An antibody Fv against the copper chaperone CopZ

The target was the copper chaperone CopZ from Lactobacillales: MKKVIAKIEDMHCEHCKHVVENAISKINGVKFANVVLKNDEAVIKFDESEIQLSKISDAIADVGYDVRFYRLADL

The starting Fv, with VH and VL each numbered sequentially, was: VH: EVQLVESGGGLIQPGGSLRLSCAASGLTLSSYDMHWVRQAPGKGLEWVSVLSDSGSTYYADSVKGRFTISRNNSKNTLYLQMNSLRAEDTAIYYCARYLDFSLVSWGQGTLVTVSS VL: DIQMTQSPSSVSASVGDRVTITCRASQGIDDALAWYQQKPGKAPQLLIYAATKLQSGVPPRFSGSGSGTDFTLTITSLQPEDFASYYCQQEGNPKTLTFGGGTKVEIK

Backbone model:
Amino acid sequence: MKKVIAKIEDMHCEHCKHVVENAISKINGVKFANVVLKNDEAVIKFDESEIQLSKISDAIADVGYDVRFYRLADL
Amino acid sequence: EVQLVESGGGLIQPGGSLRLSCAASGLTLSSYDMHWVRQAPGKGLEWVSVLSDSGSTYYADSVKGRFTISRNNSKNTLYLQMNSLRAEDTAIYYCARYLDFSLVSWGQGTLVTVSS
Amino acid sequence: DIQMTQSPSSVSASVGDRVTITCRASQGIDDALAWYQQKPGKAPQLLIYAATKLQSGVPPRFSGSGSGTDFTLTITSLQPEDFASYYCQQEGNPKTLTFGGGTKVEIK
Repeated sequence: MKKVIAKIEDMHCEHCKHVVENAISKINGVKFANVVLKNDEAVIKFDESEIQLSKISDAIADVGYDVRFYRLADL
Repeated sequence: EVQLVESGGGLIQPGGSLRLSCAASGLTLSSYDMHWVRQAPGKGLEWVSVLSDSGSTYYADSVKGRFTISRNNSKNTLYLQMNSLRAEDTAIYYCARYLDFSLVSWGQGTLVTVSS
Repeated sequence: DIQMTQSPSSVSASVGDRVTITCRASQGIDDALAWYQQKPGKAPQLLIYAATKLQSGVPPRFSGSGSGTDFTLTITSLQPEDFASYYCQQEGNPKTLTFGGGTKVEIK
């Protein structure tokens, strides 16, 4: 189980938050995704044996947003 | 106990092709994002390509359209097909395992020399 | 994309010296930075991840600091095995890896 913070460009509204959260949360192996709009961040907890960040990045890209980078977060 | 062993380097003329191999032991390649990184003689590290565990591929602009990364899961081997080679592709080529945003396991490298 | 600028390009030092190497990101990357050591004729090896965290087996004389755009690798008492090249790398890019230009630590 890992927790990361994704820095995501151009999320400015509640609609953006819901679109991104929904895209990430429906992936098998993701436990939760929470967008913090004021920080341009998504907090993501996932099972690294089931899913890797490359799939999470693809899902975010598919809904029109770009991850600048990920960083590790403490659980 | 993780080992990555590159092979297939050599001397080739400009415009030629080579396929590099990276044989892995102590890990299952398809469980990790796998990278190629190169280093020209006396120069720094340059990222070349990644094959993700999901099958996605990305390339540095300098090699895009000429190089293809792939793997054979039954042989636990990563490949880099290099076409239309140029003098600036001369380098030691490393394969490396990506984990937690960093390259945690590296092979010893294979030398590719592109020269007339 | 982000560029990583490393300085100095080389440093001459003696055993026991304190050595400081810097890396600057063209944009803020929080703590998403790794450091690698490459001994002559060898492959690189990970030293530090997440700007400050030592990889397993790395001696405590190595430390990393910084966040945002400015990062530092410090060797507090240089040993003979530390004469090597050092590279920073932006962590966490979902598509690519970006390395600094490298710093060669040479014997004085």

Every structure and binding outcome here was computed, and none was measured.

Introducing VL Asp31Glu into the starting design increased its predicted affinity for the target. In CDR-L1, the aspartate had only grazed CopZ Arg71, whereas the glutamate formed a salt bridge with it. Since the charge was unchanged, the benefit probably came from the longer reach of the side chain. This variant became the incumbent.

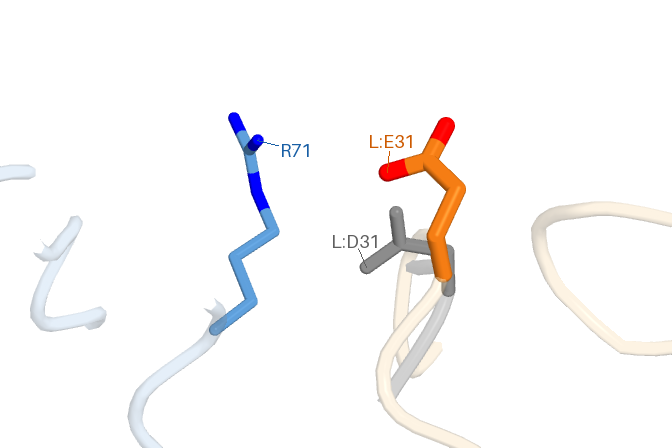
VL Asp31Glu beside CopZ Arg71, with the old side chain in gray, the new one in orange and the target in blue. Throughout, dashed lines are the polar contacts of just the one model drawn; the text goes by what most predictions agree on, which may be fewer bonds.

For the binder carrying VH Asp100Ser + VH Phe101Leu, predicted association was favored over that of the incumbent. In CDR-H3, residue 100 traded a salt bridge with CopZ Lys2 for backbone and side-chain hydrogen bonds to CopZ Glu48, a carboxylate that aspartate would tend to repel. The leucine lost the phenylalanine's contact with CopZ Val4 but stayed against the target's Leu53, Tyr70, Arg71 and Leu72. Elsewhere, VH Asp33 gained a hydrogen bond to CopZ Ser54, VH Leu99 met CopZ Glu48, and VL Ala32 met CopZ Arg71. Both mutations were carried forward, though neither could be credited alone.

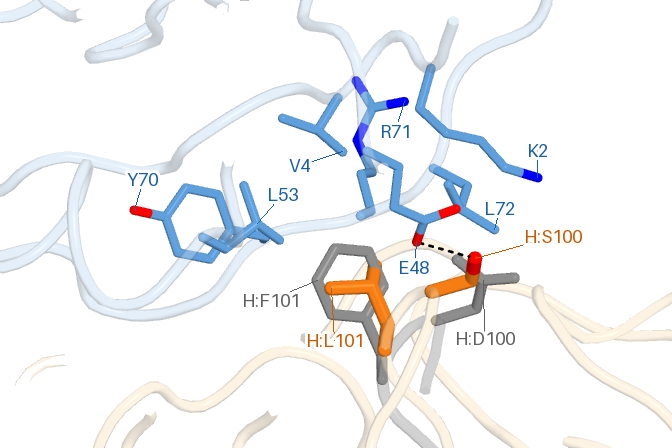
VH Asp100Ser + VH Phe101Leu among CopZ Lys2, Val4, Glu48, Leu53, Tyr70, Arg71 and Leu72.

With VH Ser52Asp installed, the Fv was predicted to be a far inferior binder. The aspartate turned a marginal CDR-H2 contact with CopZ Ser54 into a close, hydrogen-bonded one. However, VH Asp53 lost its own bond to that serine, VH Ser54 lost its bond to CopZ Asp58, and VL Ala32 left CopZ Arg71. Another carboxylate in this already acidic neighborhood may have unsettled the loop.

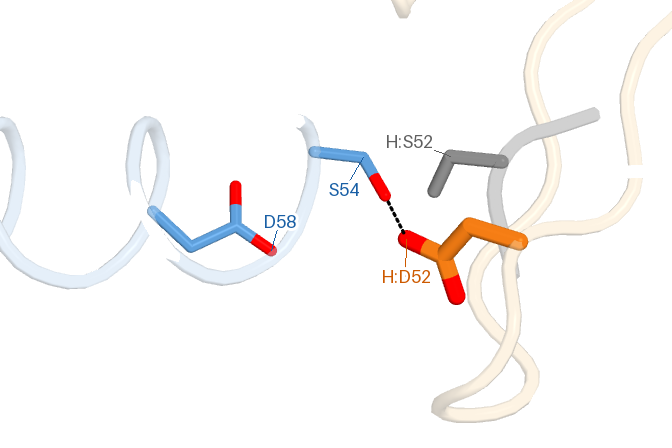
VH Ser52Asp with CopZ Ser54 and Asp58.

As a variant of the incumbent, VH Ser100Leu was modelled as a roughly equally effective binder. The leucine gave up the hydrogen bonds to CopZ Glu48 and lay against CopZ Lys2 and Leu72, while VH Leu99 and VH Leu101 lost touch with CopZ Glu48 and Leu53, respectively. New nonpolar contact apparently offset those losses. The serine was retained.

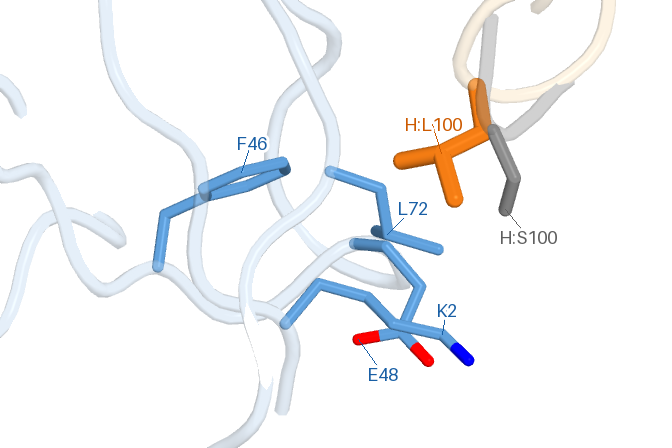
VH Ser100Leu with CopZ Lys2, Phe46, Glu48 and Leu72.

VL Gly28Thr + VL Ile29Ser + VL Asn93Ser rendered the Fv much less potent in predicted binding. The glycine backbone had hydrogen-bonded to CopZ Arg68, the isoleucine had brushed CopZ Phe69, and the asparagine had lightly touched both. The variant could not be placed reliably on the target, so its contacts were unknown. Replacing a flexible glycine and a hydrophobic isoleucine might have reshaped CDR-L1, but no single mutation could be blamed.

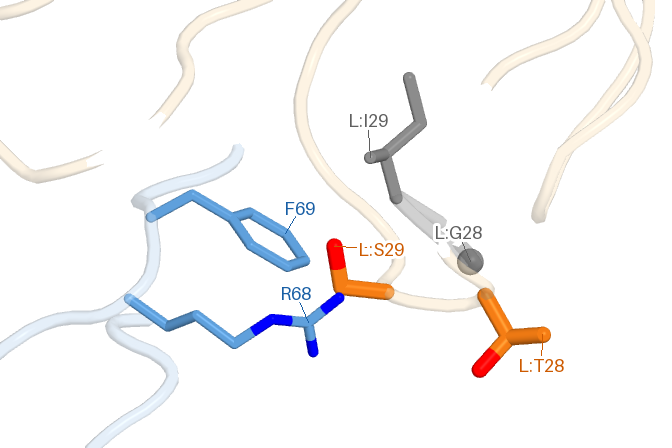
VL Gly28Thr + VL Ile29Ser, laid onto the incumbent's pose, near CopZ Arg68 and Phe69.

For VH Asp53Asn + VH Ser56Ile + VL Gly92Arg, computed binding deteriorated sharply relative to the incumbent. Beforehand, VH Asp53 had contacted CopZ Gln52 and hydrogen-bonded to CopZ Ser54, VH Ser56 had skimmed CopZ Asp58, and VL Gly92 had made a main-chain hydrogen bond with the backbone of CopZ Tyr70. No trustworthy complex emerged for the variant. An arginine might be hard to accommodate where backbones approach so closely, although either VH mutation could also have contributed.

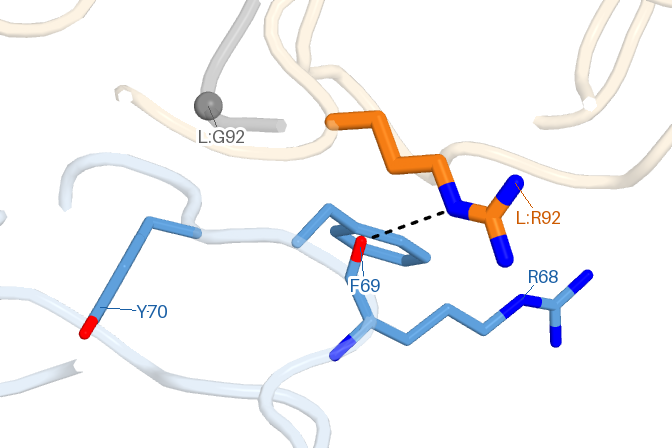
VL Gly92Arg with CopZ Arg68, Phe69 and Tyr70.

Introducing VH Tyr32Phe + VH Asp53Tyr + VL Tyr49Met increased the predicted affinity. The clearest change was at VH 53, where tyrosine gave up the bond to CopZ Ser54, spread across the target's Ile51, Gln52 and Lys55, and hydrogen-bonded to the backbone of that glutamine. VH Phe32 remained at the fringe of CopZ Gln52, and VL Met49, in the framework, preserved the contact with CopZ Leu72. The hydrogen bond to CopZ Asp58 passed from VH Ser54 to VH Ser56, and VL Ile29 settled against CopZ Phe69. The broad aromatic contact was a plausible source of the gain, but it was not isolated. All three mutations entered the incumbent.

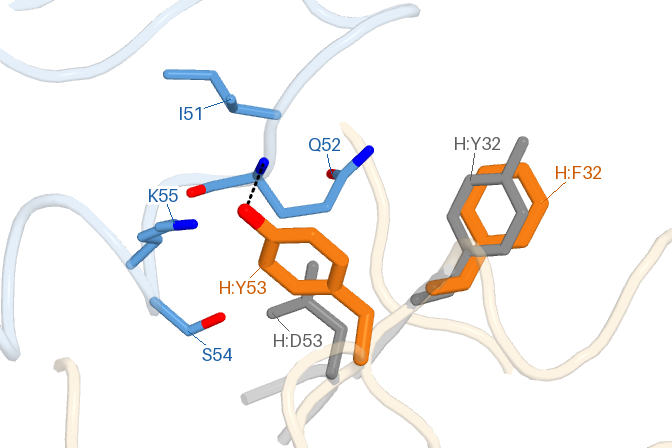
VH Asp53Tyr + VH Tyr32Phe with CopZ Ile51, Gln52, Ser54 and Lys55.

For the binder carrying VH Asp33Gln, modelled association was strongly disfavored relative to the incumbent. The CDR-H1 aspartate had hydrogen-bonded to CopZ Ser54, and with glutamine the Fv had no dependable placement. A short, charged acceptor may have suited that serine better than a longer, neutral amide.

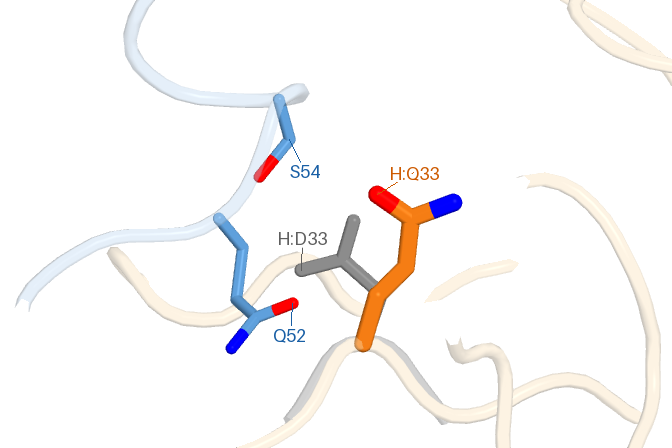
VH Asp33Gln, laid onto the incumbent's pose, near CopZ Gln52 and Ser54.

With the reversion VH Phe32Tyr installed, the Fv was predicted to be an essentially equivalent binder. Either ring made only glancing contact with CopZ Gln52, so the hydroxyl seemed unimportant. This suggested that the earlier gain had come from VH Asp53Tyr, VL Tyr49Met or both. The incumbent kept its phenylalanine.

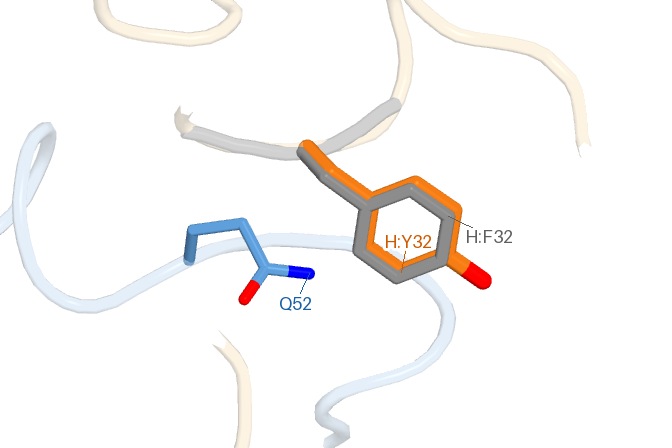
VH Phe32Tyr beside CopZ Gln52.

The variant VH Leu101Phe + VL Asp30Gly was computed to be a much weaker binder. VL Asp30 had formed salt bridges with CopZ Lys7 and Arg71 and rested against CopZ Phe69, despite lying near the like charge of CopZ Glu41. Glycine kept only a faint contact with the arginine. The phenylalanine regained CopZ Val4 but lost CopZ Tyr70, and VH Leu99 and VH Ser100 disengaged from CopZ Glu48. New contacts from VH Ser31 to CopZ Gln52, and from VL Pro94 to CopZ Leu53 and Ser54, did not compensate. Losing the salt bridges was a likely cost, though inseparable from the CDR-H3 change.

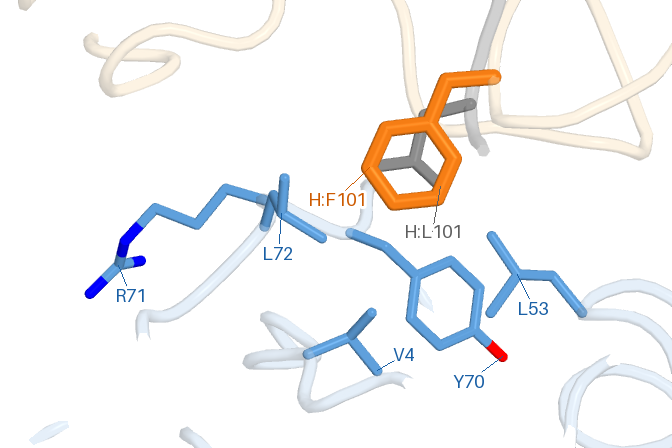
VH Leu101Phe among CopZ Val4, Leu53, Tyr70, Arg71 and Leu72.

VH Asp33Thr rendered the Fv far less potent in modelled binding. The threonine scarcely reached CopZ Ser54, and the hydrogen bond disappeared. Although VH Ser54 regained its bond to CopZ Asp58, VH Tyr53 left CopZ Ile51, VH Ser100 lost its backbone bond to CopZ Glu48, and VL Ile29 left CopZ Phe69. Such scattered losses suggested that the aspartate helped seat the whole Fv.

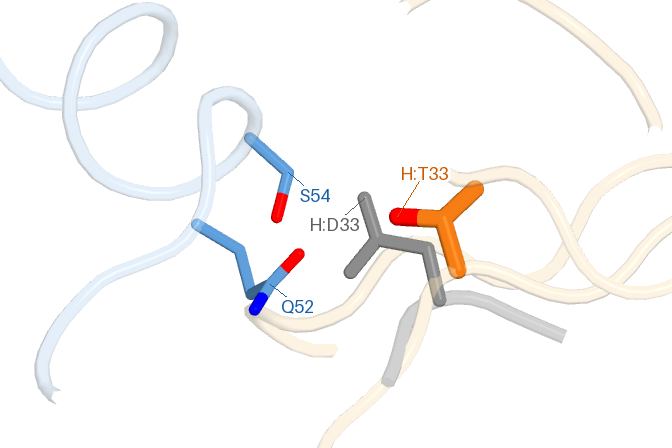
VH Asp33Thr with CopZ Gln52 and Ser54.

For VL Glu31Phe, predicted binding remained about unchanged. In this incumbent the glutamate no longer formed its salt bridge and only skirted CopZ Arg71, so there was little to surrender. The ring lay against the target's Arg71, Leu72 and Leu75, while VH Leu101 lost contact with CopZ Leu53, perhaps cancelling any benefit. The glutamate stayed.

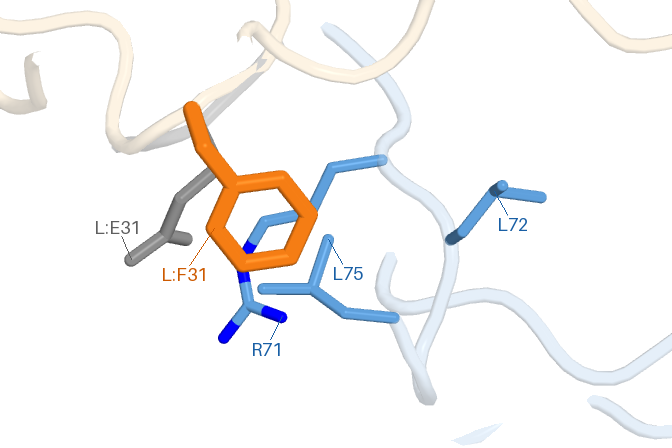
VL Glu31Phe with CopZ Arg71, Leu72 and Leu75.

Introducing VH Asp33Asn greatly decreased the predicted affinity. The complex was too uncertain to show what became of the hydrogen bond to CopZ Ser54. Asparagine is nearly the same size and shape as aspartate, so this result, alongside those for glutamine and threonine, pointed to a need for the carboxylate itself.

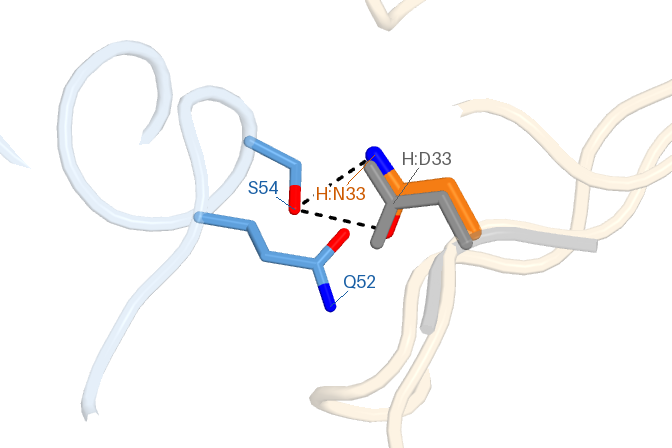
VH Asp33Asn with CopZ Gln52 and Ser54.

For the binder carrying VH Leu101Glu + VL Gln27Tyr, computed association was heavily disfavored. The glutamate stayed against CopZ Arg71 and Leu72 and hydrogen-bonded to the latter's backbone, but abandoned CopZ Leu53 and Tyr70. CDR-H3 also released CopZ Glu48, with VH Ser100 bonding to CopZ Lys2 instead. At VL 27, tyrosine leaned on CopZ Arg68 without the glutamine's hydrogen bond. Placing a charge in a largely nonpolar patch was probably costly, although the VL mutation may have shared the blame.

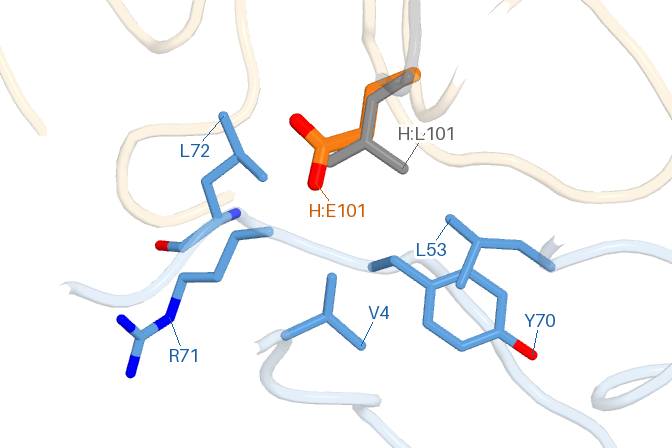
VH Leu101Glu among CopZ Val4, Leu53, Tyr70, Arg71 and Leu72.

With VH Tyr58Leu + VL Glu31Asp + VL Pro94Asp installed, the Fv was predicted to be a far poorer binder. The tyrosine and glutamate had made only slight contact with CopZ Asp58 and Arg71, respectively, while the proline had sat against CopZ Val67. The variant had no reliable binding mode from which to read a cause. One possibility was that replacing a rigid, nonpolar proline with a charged residue loosened CDR-L3.

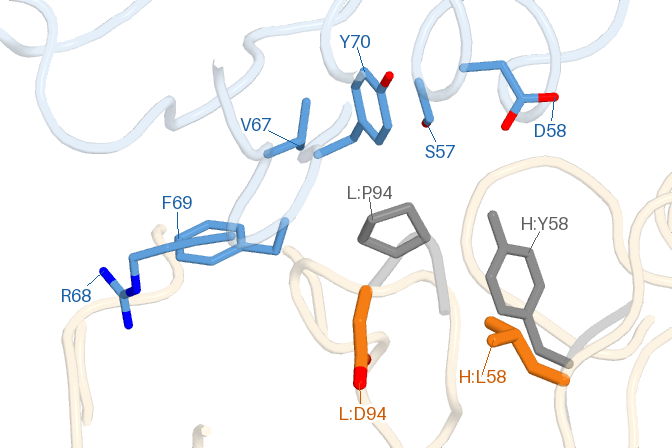
VL Pro94Asp + VH Tyr58Leu, laid onto the incumbent's pose, near CopZ Ser57, Asp58 and Val67 through Tyr70.

The best design overall carried VH Tyr32Phe + VH Asp53Tyr + VH Asp100Ser + VH Phe101Leu + VL Asp31Glu + VL Tyr49Met and was predicted to bind far better than the start, with a confidently modelled interface. Its sequence was: VH: EVQLVESGGGLIQPGGSLRLSCAASGLTLSSFDMHWVRQAPGKGLEWVSVLSYSGSTYYADSVKGRFTISRNNSKNTLYLQMNSLRAEDTAIYYCARYLSLSLVSWGQGTLVTVSS VL: DIQMTQSPSSVSASVGDRVTITCRASQGIDEALAWYQQKPGKAPQLLIMAATKLQSGVPPRFSGSGSGTDFTLTITSLQPEDFASYYCQQEGNPKTLTFGGGTKVEIK

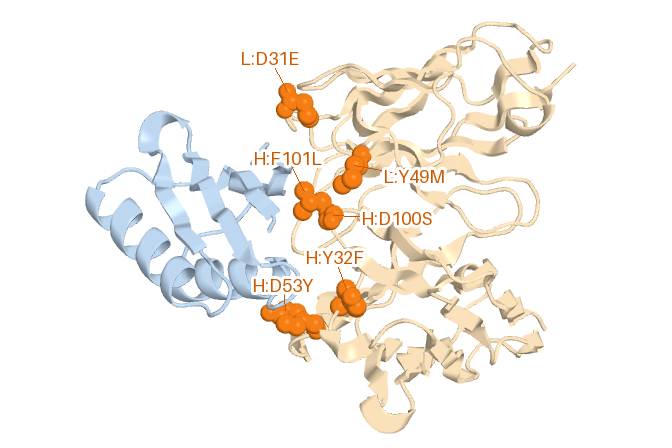
The final complex, with CopZ in pale blue, the Fv in pale orange and side chains that differ from the start as orange spheres.

The predictions most clearly favored aspartate at VH 33, facing CopZ Ser54. Combined mutations also supported, less directly, a leucine at VH 101 against the target's Leu53 and Tyr70 through Leu72, a tyrosine at VH 53 across its Ile51, Gln52 and Lys55, and an acid at VL 30 bridging its Lys7 and Arg71. Along the target's Val67 to Tyr70 stretch, the favored designs kept backbone-bonding glycines at VL 28 and VL 92, a hydrogen-bonding glutamine at VL 27 and proline at VL 94. There was latitude for phenylalanine or tyrosine at VH 32, serine or leucine at VH 100, and glutamate or phenylalanine at VL 31. The predictions argued against neutralizing VH 33 or adding an acid at VH 52 and, more tentatively, against placing an acid at VH 101, removing the one at VL 30 or enlarging those VL glycines.